Biochemist: What is the target, and where does the binder sit?

Structural biologist: The target is UbiT, a ubiquinone biosynthesis accessory factor from Pseudomonadota. The site is a mostly helical surface where acidic side chains surround exposed hydrophobic ones. All structures and binding changes here come from computer prediction, with no laboratory measurement.

Biochemist: The target sequence is: MFQQLQRRLVEQAPRLLRRPLKLVPFTLQQNLMEGLLAQVFKDAITDGDFEFLAGKWLKVEVTDLELCWFISEREGKLVVSRDCERADVCFSGSSQDLVLIAARREDPDSLFFQRKLKIEGDTELGLEVKNLMDSLDLDALPRLMKYPLMDLASLVERARSAQDPVPAPAA

The starting minibinder, 64 residues long, is: SERERRRRLKNYLYTREKWLELKRKVEEKLREDPGMPEAERRRYWAFVAMYRDFMLFFEDKLNQ

The two are predicted to dock like this:
């Protein structure tokens, strides 16, 4: 009974969160995202691994929450914008799948193969971003964010069945 | 440019390493489960083939 309630809450959370999340001012979203990206990708930024994104825009879309951000590189920093004239590549997925990726409970390549993580647009840009995402060291997340993320990922996992038909090799 | 070529080489080497690792793990998985349905086995090899295609994509970019 309790686990069925958890599963129902997880399934309904996007509908319940969609409207309140849209009330968050974009400048707050921008500051949080730019700070998070700078921390998590610090070494990749320093190594110049994001130079391919200079003058180009990556759209990241959380489909069930109807949130999106446009990310680019400018002068050695990742910048986040509300909008741009045209995204060169788009990554999109559900909030549940992105939570599982961030908590290292799912492999992004497996979700891409399953069509749950979608990459559209410039193929080279898309594969380069995917490779950087694969190499991410999630221990770089602040502990205040890491532990709630891990708890949320566990909740999502308990709400789902182990019936994913697409094999992800044991890592 | 030199930086662009270096970036493409890095992506090629990373993708090749992932492809080889995935291939090895799929071979091991199939050996451990010889009764796996053929449809599931084909999905494993399709996933390996996807990585090979990524590697070949980056190899082609290096030659430009």
């Amino acid at each position: 009974m309790f686990q069925q309630l958890q599963r129902r809450l997880v399934e309904q959370a996007p509908r319940l969160l969609r409207r309140p999340l849209k009330l968050v001012p974009f400048t707050l979203q921008q500051n949080l995202m730019e700070g998070l990206l700078a921390q998590v990708f610090k070494d990749a930024i320093t190594d110049g691994d994001f130079e391919f994104l200079a003058g180009k825009w990556l759209k990241v879309e959380v489909t069930d929450l109807e949130l999106c951000w446009f990310i680019s590189e400018r002068e050695g920093k990742l910048v986040v914008s509300r909008d741009c004239e045209r995204a060169d590549v788009c990554f999109s997925g559900s909030s549940q799948d992105l939570v599982l990726i961030a908590a290292r409970r799912e492999d992004p390549d497996s979700l891409f193969f399953q069509r749950k993580l979608k990459i559209e647009g410039d193929t080279e840009l898309g594969l380069e971003v995917k490779n950087l995402m694969d190499s991410l060291d999630l221990d770089a997340l602040p502990r205040l964010m890491k532990y709630p993320l891990m708890d949320l990922a566990s909740l999502v996992e308990r709400a789902r069945s182990a019936q994913d038909p697409v094999p992800a090799p044991a890592a | 440019s030199e930086r662009e070529r270096r970036r493409r080489l890095k992506n090629y080497l990373y993708t090749r390493e992932k492809w080889l690792e995935l291939k090895r793990k799929v071979e091991e998985k199939l050996r451990e489960d010889p009764g796996m349905p053929e449809a599931e086995r084909r999905r494993y090899w399709a996933f390996v083939a996807m990585y090979r295609d990524f590697m070949l994509f980056f190899e082609d970019k290096l030659n430009q």

How does its variant with R7Y, R43P and F57Q fare?

Structural biologist: Predicted binding is far weaker, and the binder cannot be reliably placed. In the starting design, Arg7 on helix 1 pairs with the target's Glu128 and lies against its Phe52. On helix 2, Phe57 covers target Thr123, Glu124 and Leu127, while Arg43 only grazes the surface. Lost charge, lost packing or a helix-disrupting proline could each be responsible. The starting design remains the incumbent, the best so far, on which each variant is built.

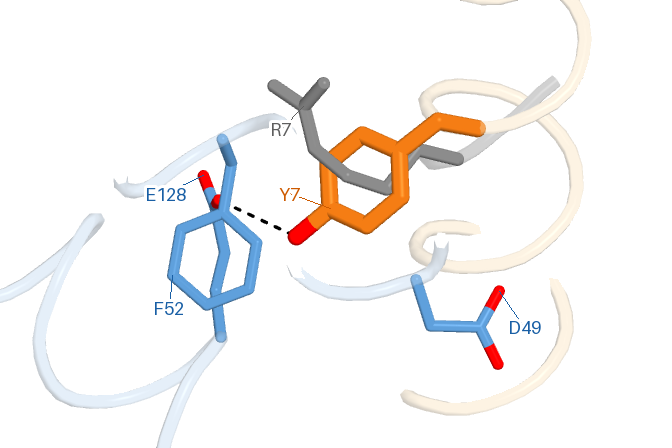
R7Y is shown near target Asp49, Phe52 and Glu128, with the old side chain gray, the new one orange and target residues blue. These views use one predicted model apiece and draw its polar contacts as dashes; the text goes by what most predictions agree on, which may be fewer bonds.

Biochemist: What does F47H do?

Structural biologist: It leaves predicted binding about the same. Binder Phe47, on helix 2, touches target Asp109, Ser110, Phe113 and Pro169; histidine keeps only Ser110 and Phe113. A smaller, more polar ring seems adequate on this partly polar patch, but the incumbent stays.

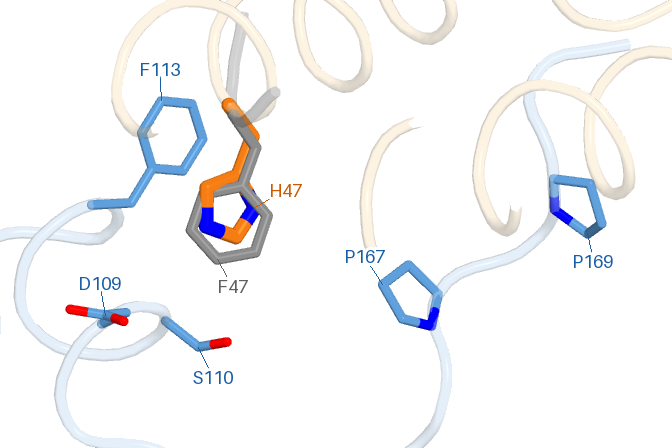
F47H is shown with target Asp109, Ser110, Phe113, Pro167 and Pro169.

Biochemist: What about Y44R, F47H and F58W together?

Structural biologist: Predicted binding is stronger, and this variant becomes the incumbent. All three mutations lie on helix 2. Arg44 gives up tyrosine's contact with target Pro167 and merely brushes the target's tail, while His47 hydrogen-bonds to target Asp109. Trp58 keeps phenylalanine's contacts with target Leu127 and Glu128, and its larger ring also reaches Glu124.

Elsewhere, binder Asn11, Tyr51 and Lys61 gain polar links to target Glu128, Lys130 and Glu124, respectively, although some packing against target Phe112 is lost. This comparison alone cannot apportion the credit.

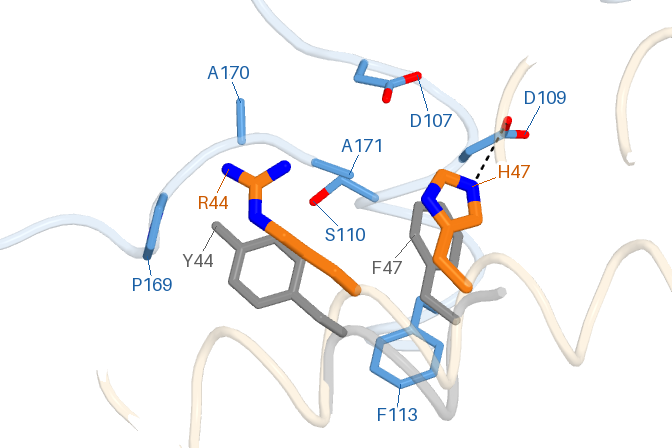
F47H and Y44R appear with target residues including Asp109, Ser110, Phe113 and Ala171.

Biochemist: How does R7E compare?

Structural biologist: It makes predicted binding far weaker, with no dependable placement on the target. Binder Arg7 forms a salt bridge with target Glu128 and rests on target Phe52. Glutamate would face that acidic partner with a like charge, probably turning attraction into repulsion. Arg7 stays.

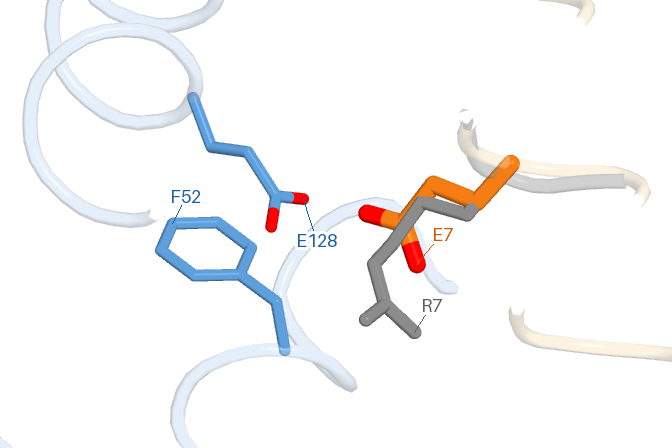
R7E is laid onto the earlier design's pose beside target Phe52 and Glu128.

Biochemist: And W45R?

Structural biologist: Predicted binding is much weaker, so the mutation is dropped. Neither side chain at this helix 2 position makes lasting contact with the target. Binder Lys18 gains salt bridges to target Asp107 and Asp109, while His47 loses its packing against target Asp109 and Tyr51 its hydrogen bond to target Lys130. These mixed changes do not explain so large a decline.

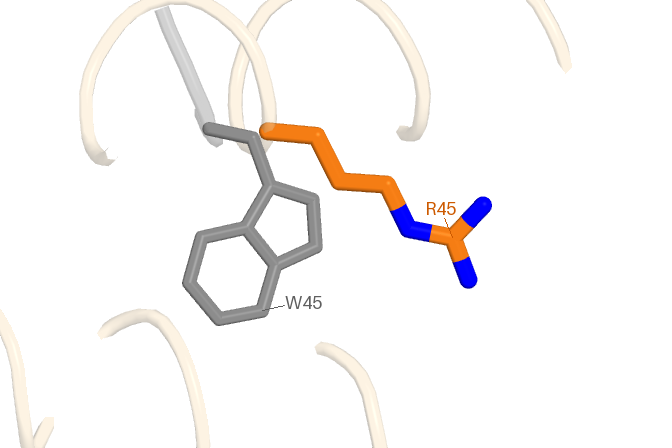
W45R is shown with the old binder laid onto the new pose and no target residue close enough to draw.

Biochemist: What happens with T15D?

Structural biologist: The variant has stronger predicted binding and takes over as incumbent. Thr15, on binder helix 1, hydrogen-bonds to target Asn131. Aspartate preserves that bond and adds a salt bridge to target Lys130, a positive charge within an acidic site. Binder Lys18 also picks up target Asp107 and Asp109. These pairings plausibly outweigh both the new carboxylate's closeness to target Asp109 and the hydrogen bonds that binder Tyr51 loses to target Asp109 and Lys130.

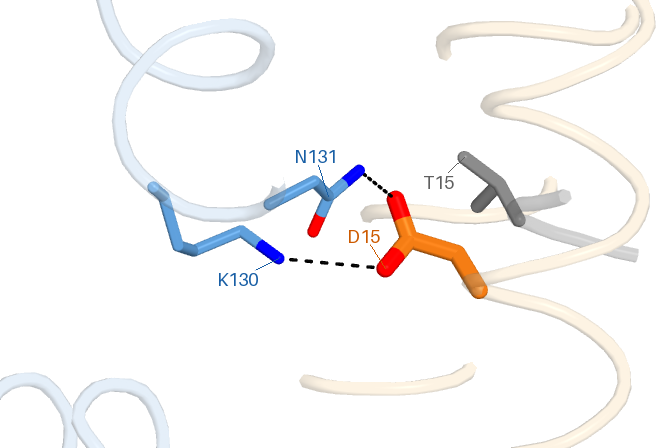
T15D is shown beside target Lys130 and Asn131.

Biochemist: What is the effect of F54Y?

Structural biologist: Far weaker binding is predicted, and no trustworthy arrangement of the complex emerges. Binder Phe54, on helix 2, nestles against target Leu127 and Lys130. Tyrosine adds only a hydroxyl, so the likely trouble is crowding, or burial of a polar group without a partner. The incumbent keeps phenylalanine.

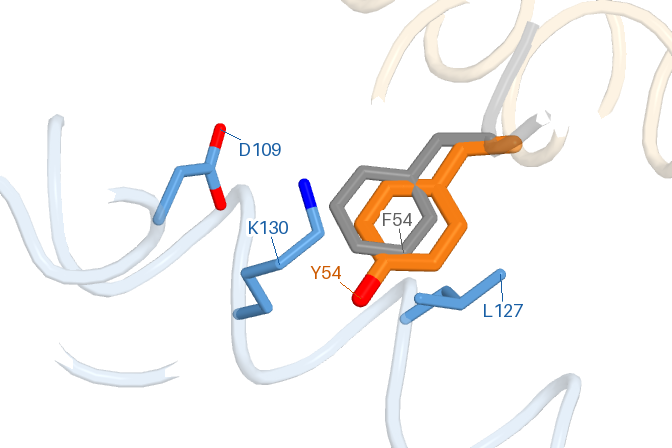
F54Y is laid onto the earlier design's pose with target Asp109, Leu127 and Lys130.

Biochemist: How about Y14H, H47F and Y51L in combination?

Structural biologist: Together they make predicted binding far weaker and leave the binder's position uncertain. In the incumbent, Tyr14 on helix 1 lies against target Asn131 and Asp134, hydrogen-bonding to the latter. His47 touches target Ser110 and Phe113, and Tyr51 bonds to target Asp107 while resting on Asp109. Histidine may be too short to replace Tyr14, but that mutation is not isolated here. None of the three is kept.

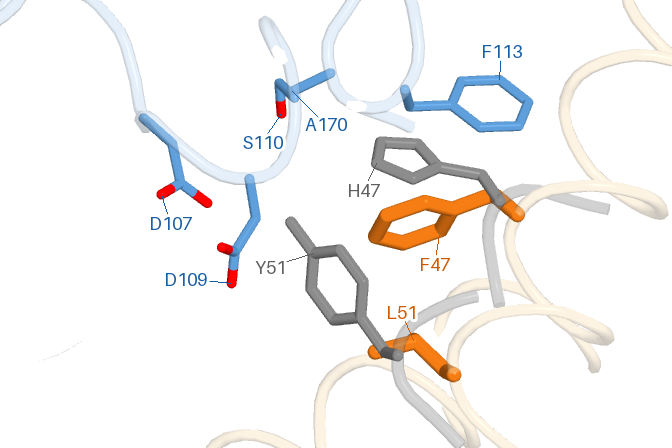
H47F and Y51L are laid onto the earlier design's pose near target Asp107, Asp109, Ser110, Phe113 and Ala170.

Biochemist: Where does D15Y lead?

Structural biologist: To weaker predicted binding, so Asp15 stays. Tyrosine contacts target Leu127 and hydrogen-bonds to the target backbone at Leu127 and Asn131, but forfeits aspartate's salt bridge to Lys130. Other pairings shift too: binder Arg7 replaces Arg8 at target Glu124, and binder Lys18 lets go of target Asp107. Matching the local charge appears to be worth more here than adding a ring.

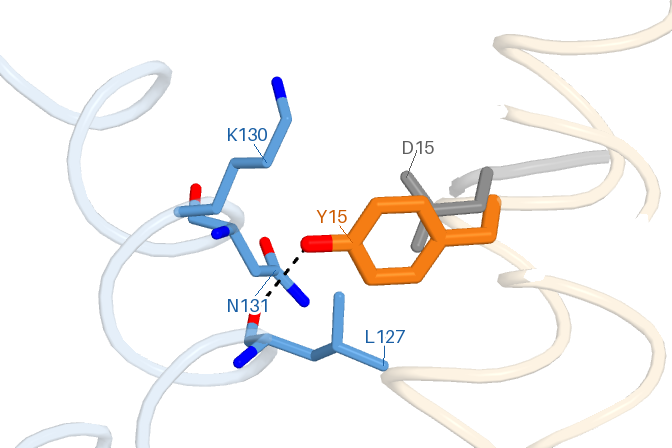
D15Y appears with target Leu127, Lys130 and Asn131.

Biochemist: What comes of W58H?

Structural biologist: Predicted binding becomes much weaker, and the incumbent stands. Binder Trp58 spans target Glu124, Leu127 and Glu128, whereas histidine reaches only Leu127. Binder Tyr51 also loses its bond to target Asp107. Even glutamates offer nonpolar methylene groups for packing, and the small, polar imidazole probably covers too little of this surface.

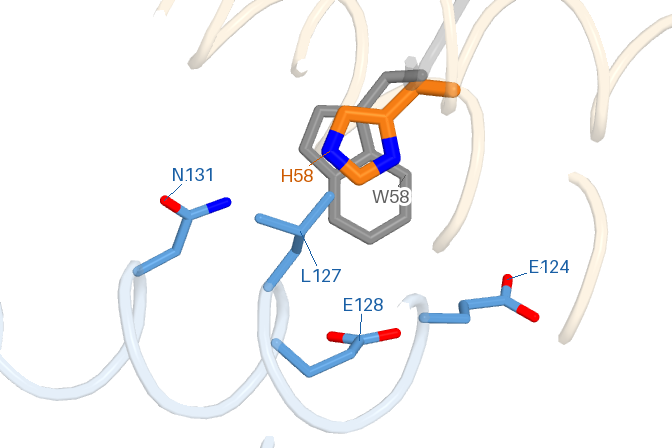
W58H is shown against target Glu124, Leu127, Glu128 and Asn131.

Biochemist: How does R7K fare?

Structural biologist: Predicted binding is essentially unchanged. The incumbent's Arg7 pairs with target Glu51 and Glu128, touches Phe52 and bonds to the target backbone at Gly48 and Asp49. Lysine simply leans on Asp49 and retains the Glu128 salt bridge. Taken with R7E, this suggests that positive charge matters more than arginine's extra contacts. With no clear gain, Arg7 is retained.

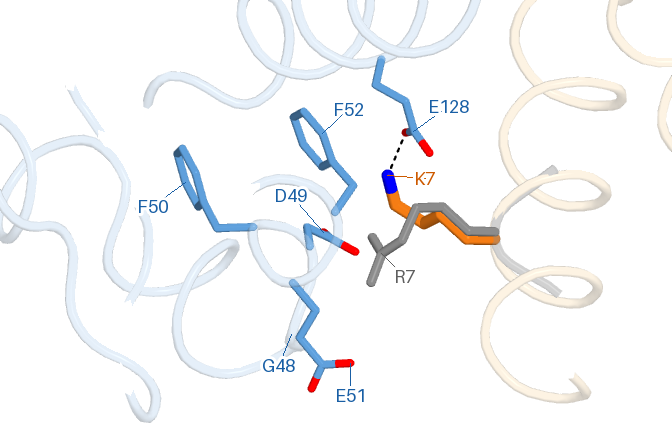
R7K appears with target residues including Gly48, Asp49, Glu51, Phe52 and Glu128.

Biochemist: And K10L?

Structural biologist: That variant is predicted to bind far more weakly and is set aside. Lys10, on binder helix 1, forms a salt bridge with target Asp49; leucine finds no stable partner. The binder shifts, and its Asn11, Tyr14 and Asp15 lose their polar links to target Asn131, Asp134 and Lys130, respectively. The lysine may therefore help hold the whole helix in register.

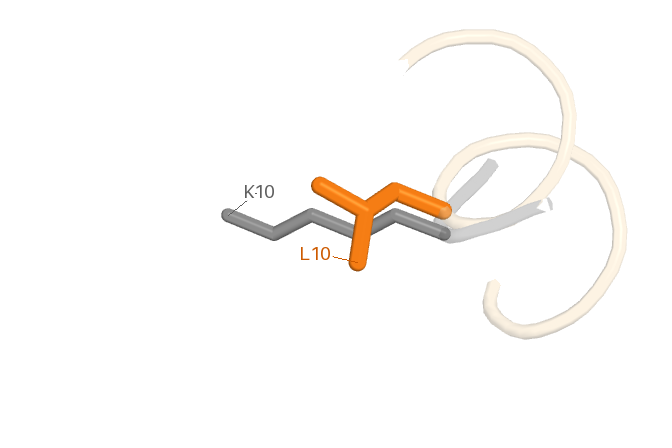
K10L is shown with the old binder laid onto the new pose and no target residue near enough to include.

Biochemist: What does L22I do?

Structural biologist: It makes no appreciable difference to predicted binding. At this helix 1 position, both leucine and isoleucine touch Ala171 at the target's very end. That peripheral contact seems indifferent to where the side chain branches, and the incumbent is unchanged.

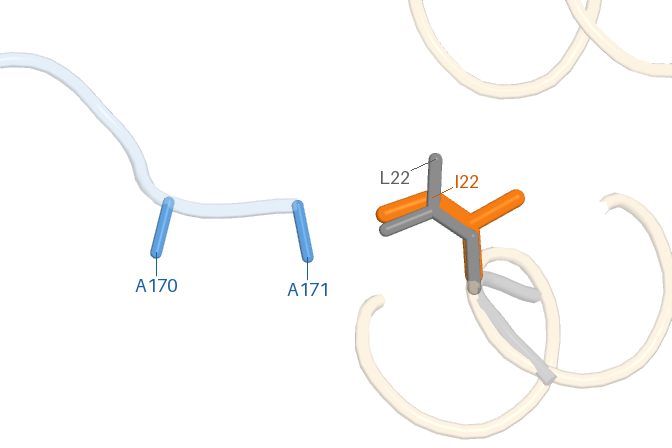
L22I is shown near target Ala170 and Ala171.

Biochemist: What about Y51H?

Structural biologist: Predicted binding holds roughly level, so the mutation is not adopted. On helix 2, histidine keeps tyrosine's packing against target Asp109 but lacks its hydrogen bond to target Asp107, which suggests that bond is dispensable. Binder Arg7 also stops packing against target Glu128, and binder Lys18 loses its salt bridge to target Asp134, without evident net cost.

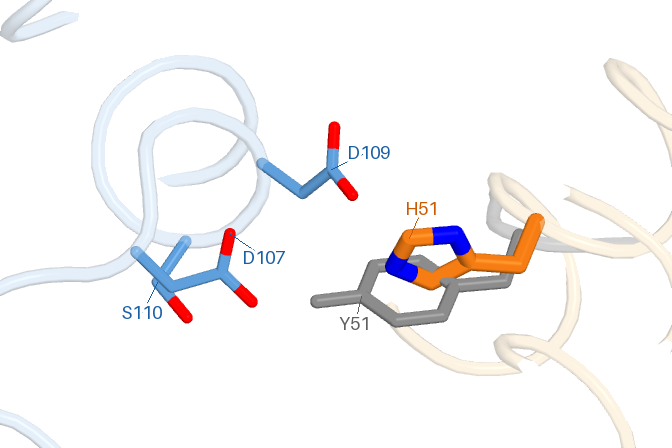
Y51H appears beside target Asp107, Asp109 and Ser110.

Biochemist: How does W58F compare?

Structural biologist: Predicted binding is far weaker, with no reliable docking position, so Trp58 stays. This undoes one mutation of the earlier accepted trio and shows that the incumbent depends on it, probably because the broad indole spans target Glu124, Leu127 and Glu128. The starting design does dock with Phe58, so the size of the penalty may depend on the surrounding sequence.

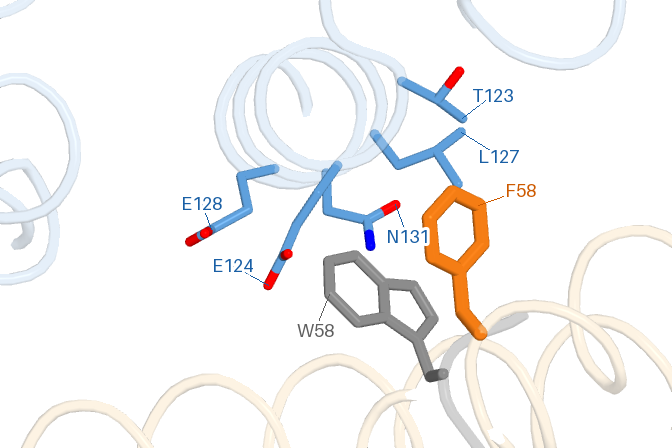
W58F is laid onto the earlier design's pose with target Thr123, Glu124, Leu127, Glu128 and Asn131.

Biochemist: What happens with Y51M?

Structural biologist: Stronger predicted binding makes this the new incumbent. Methionine still lies against target Asp109 but loses tyrosine's hydrogen bond to target Asp107, and binder Arg7 loses its packing against target Glu128. The contacts do not explain the gain; a flexible side chain may simply fit better than either ring.

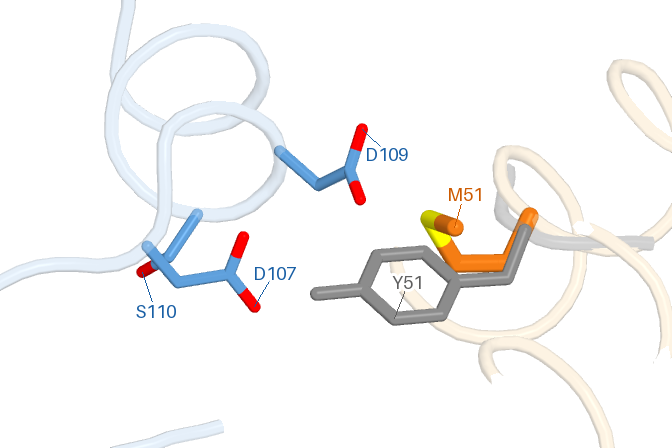
Y51M is shown with target Asp107, Asp109 and Ser110.

Biochemist: Which design is best overall?

Structural biologist: The one carrying T15D, Y44R, F47H, Y51M and F58W. Its predicted binding is far stronger than the starting design's, and its interface is modelled with confidence.

Its sequence is: SERERRRRLKNYLYDREKWLELKRKVEEKLREDPGMPEAERRRRWAHVAMMRDFMLFWEDKLNQ

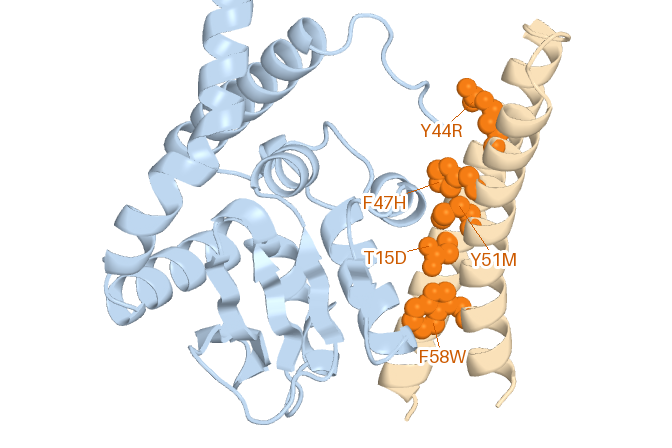
The whole final complex is shown with the target pale blue, the binder pale orange and side chains that differ from the start as orange spheres.

Biochemist: So what does this target want from a binder?

Structural biologist: The predictions favor one helix that matches charges and another that supplies packing. On helix 1, they favor arginine or lysine at position 7 for target Glu128, lysine at 10 for target Asp49, and aspartate at 15 for target Lys130 and Asn131. Binder Asn11, Tyr14 and Lys18 extend this polar network, though their separate contributions are untested.

On helix 2, they favor phenylalanine at 54 and tryptophan at 58 around target Leu127, with methionine at 51 against target Asp109. Binder Met50 and Phe57 add further packing, while positions 47 and, on helix 1, 22 tolerate the modest swaps tried.

The predictions argue against an acid at 7, losing the charge at 10 or 15, a hydroxyl on the ring at 54, or a smaller ring at 58. They also disfavor arginine in place of Trp45, so a binder residue without a steady target contact is not necessarily free to change.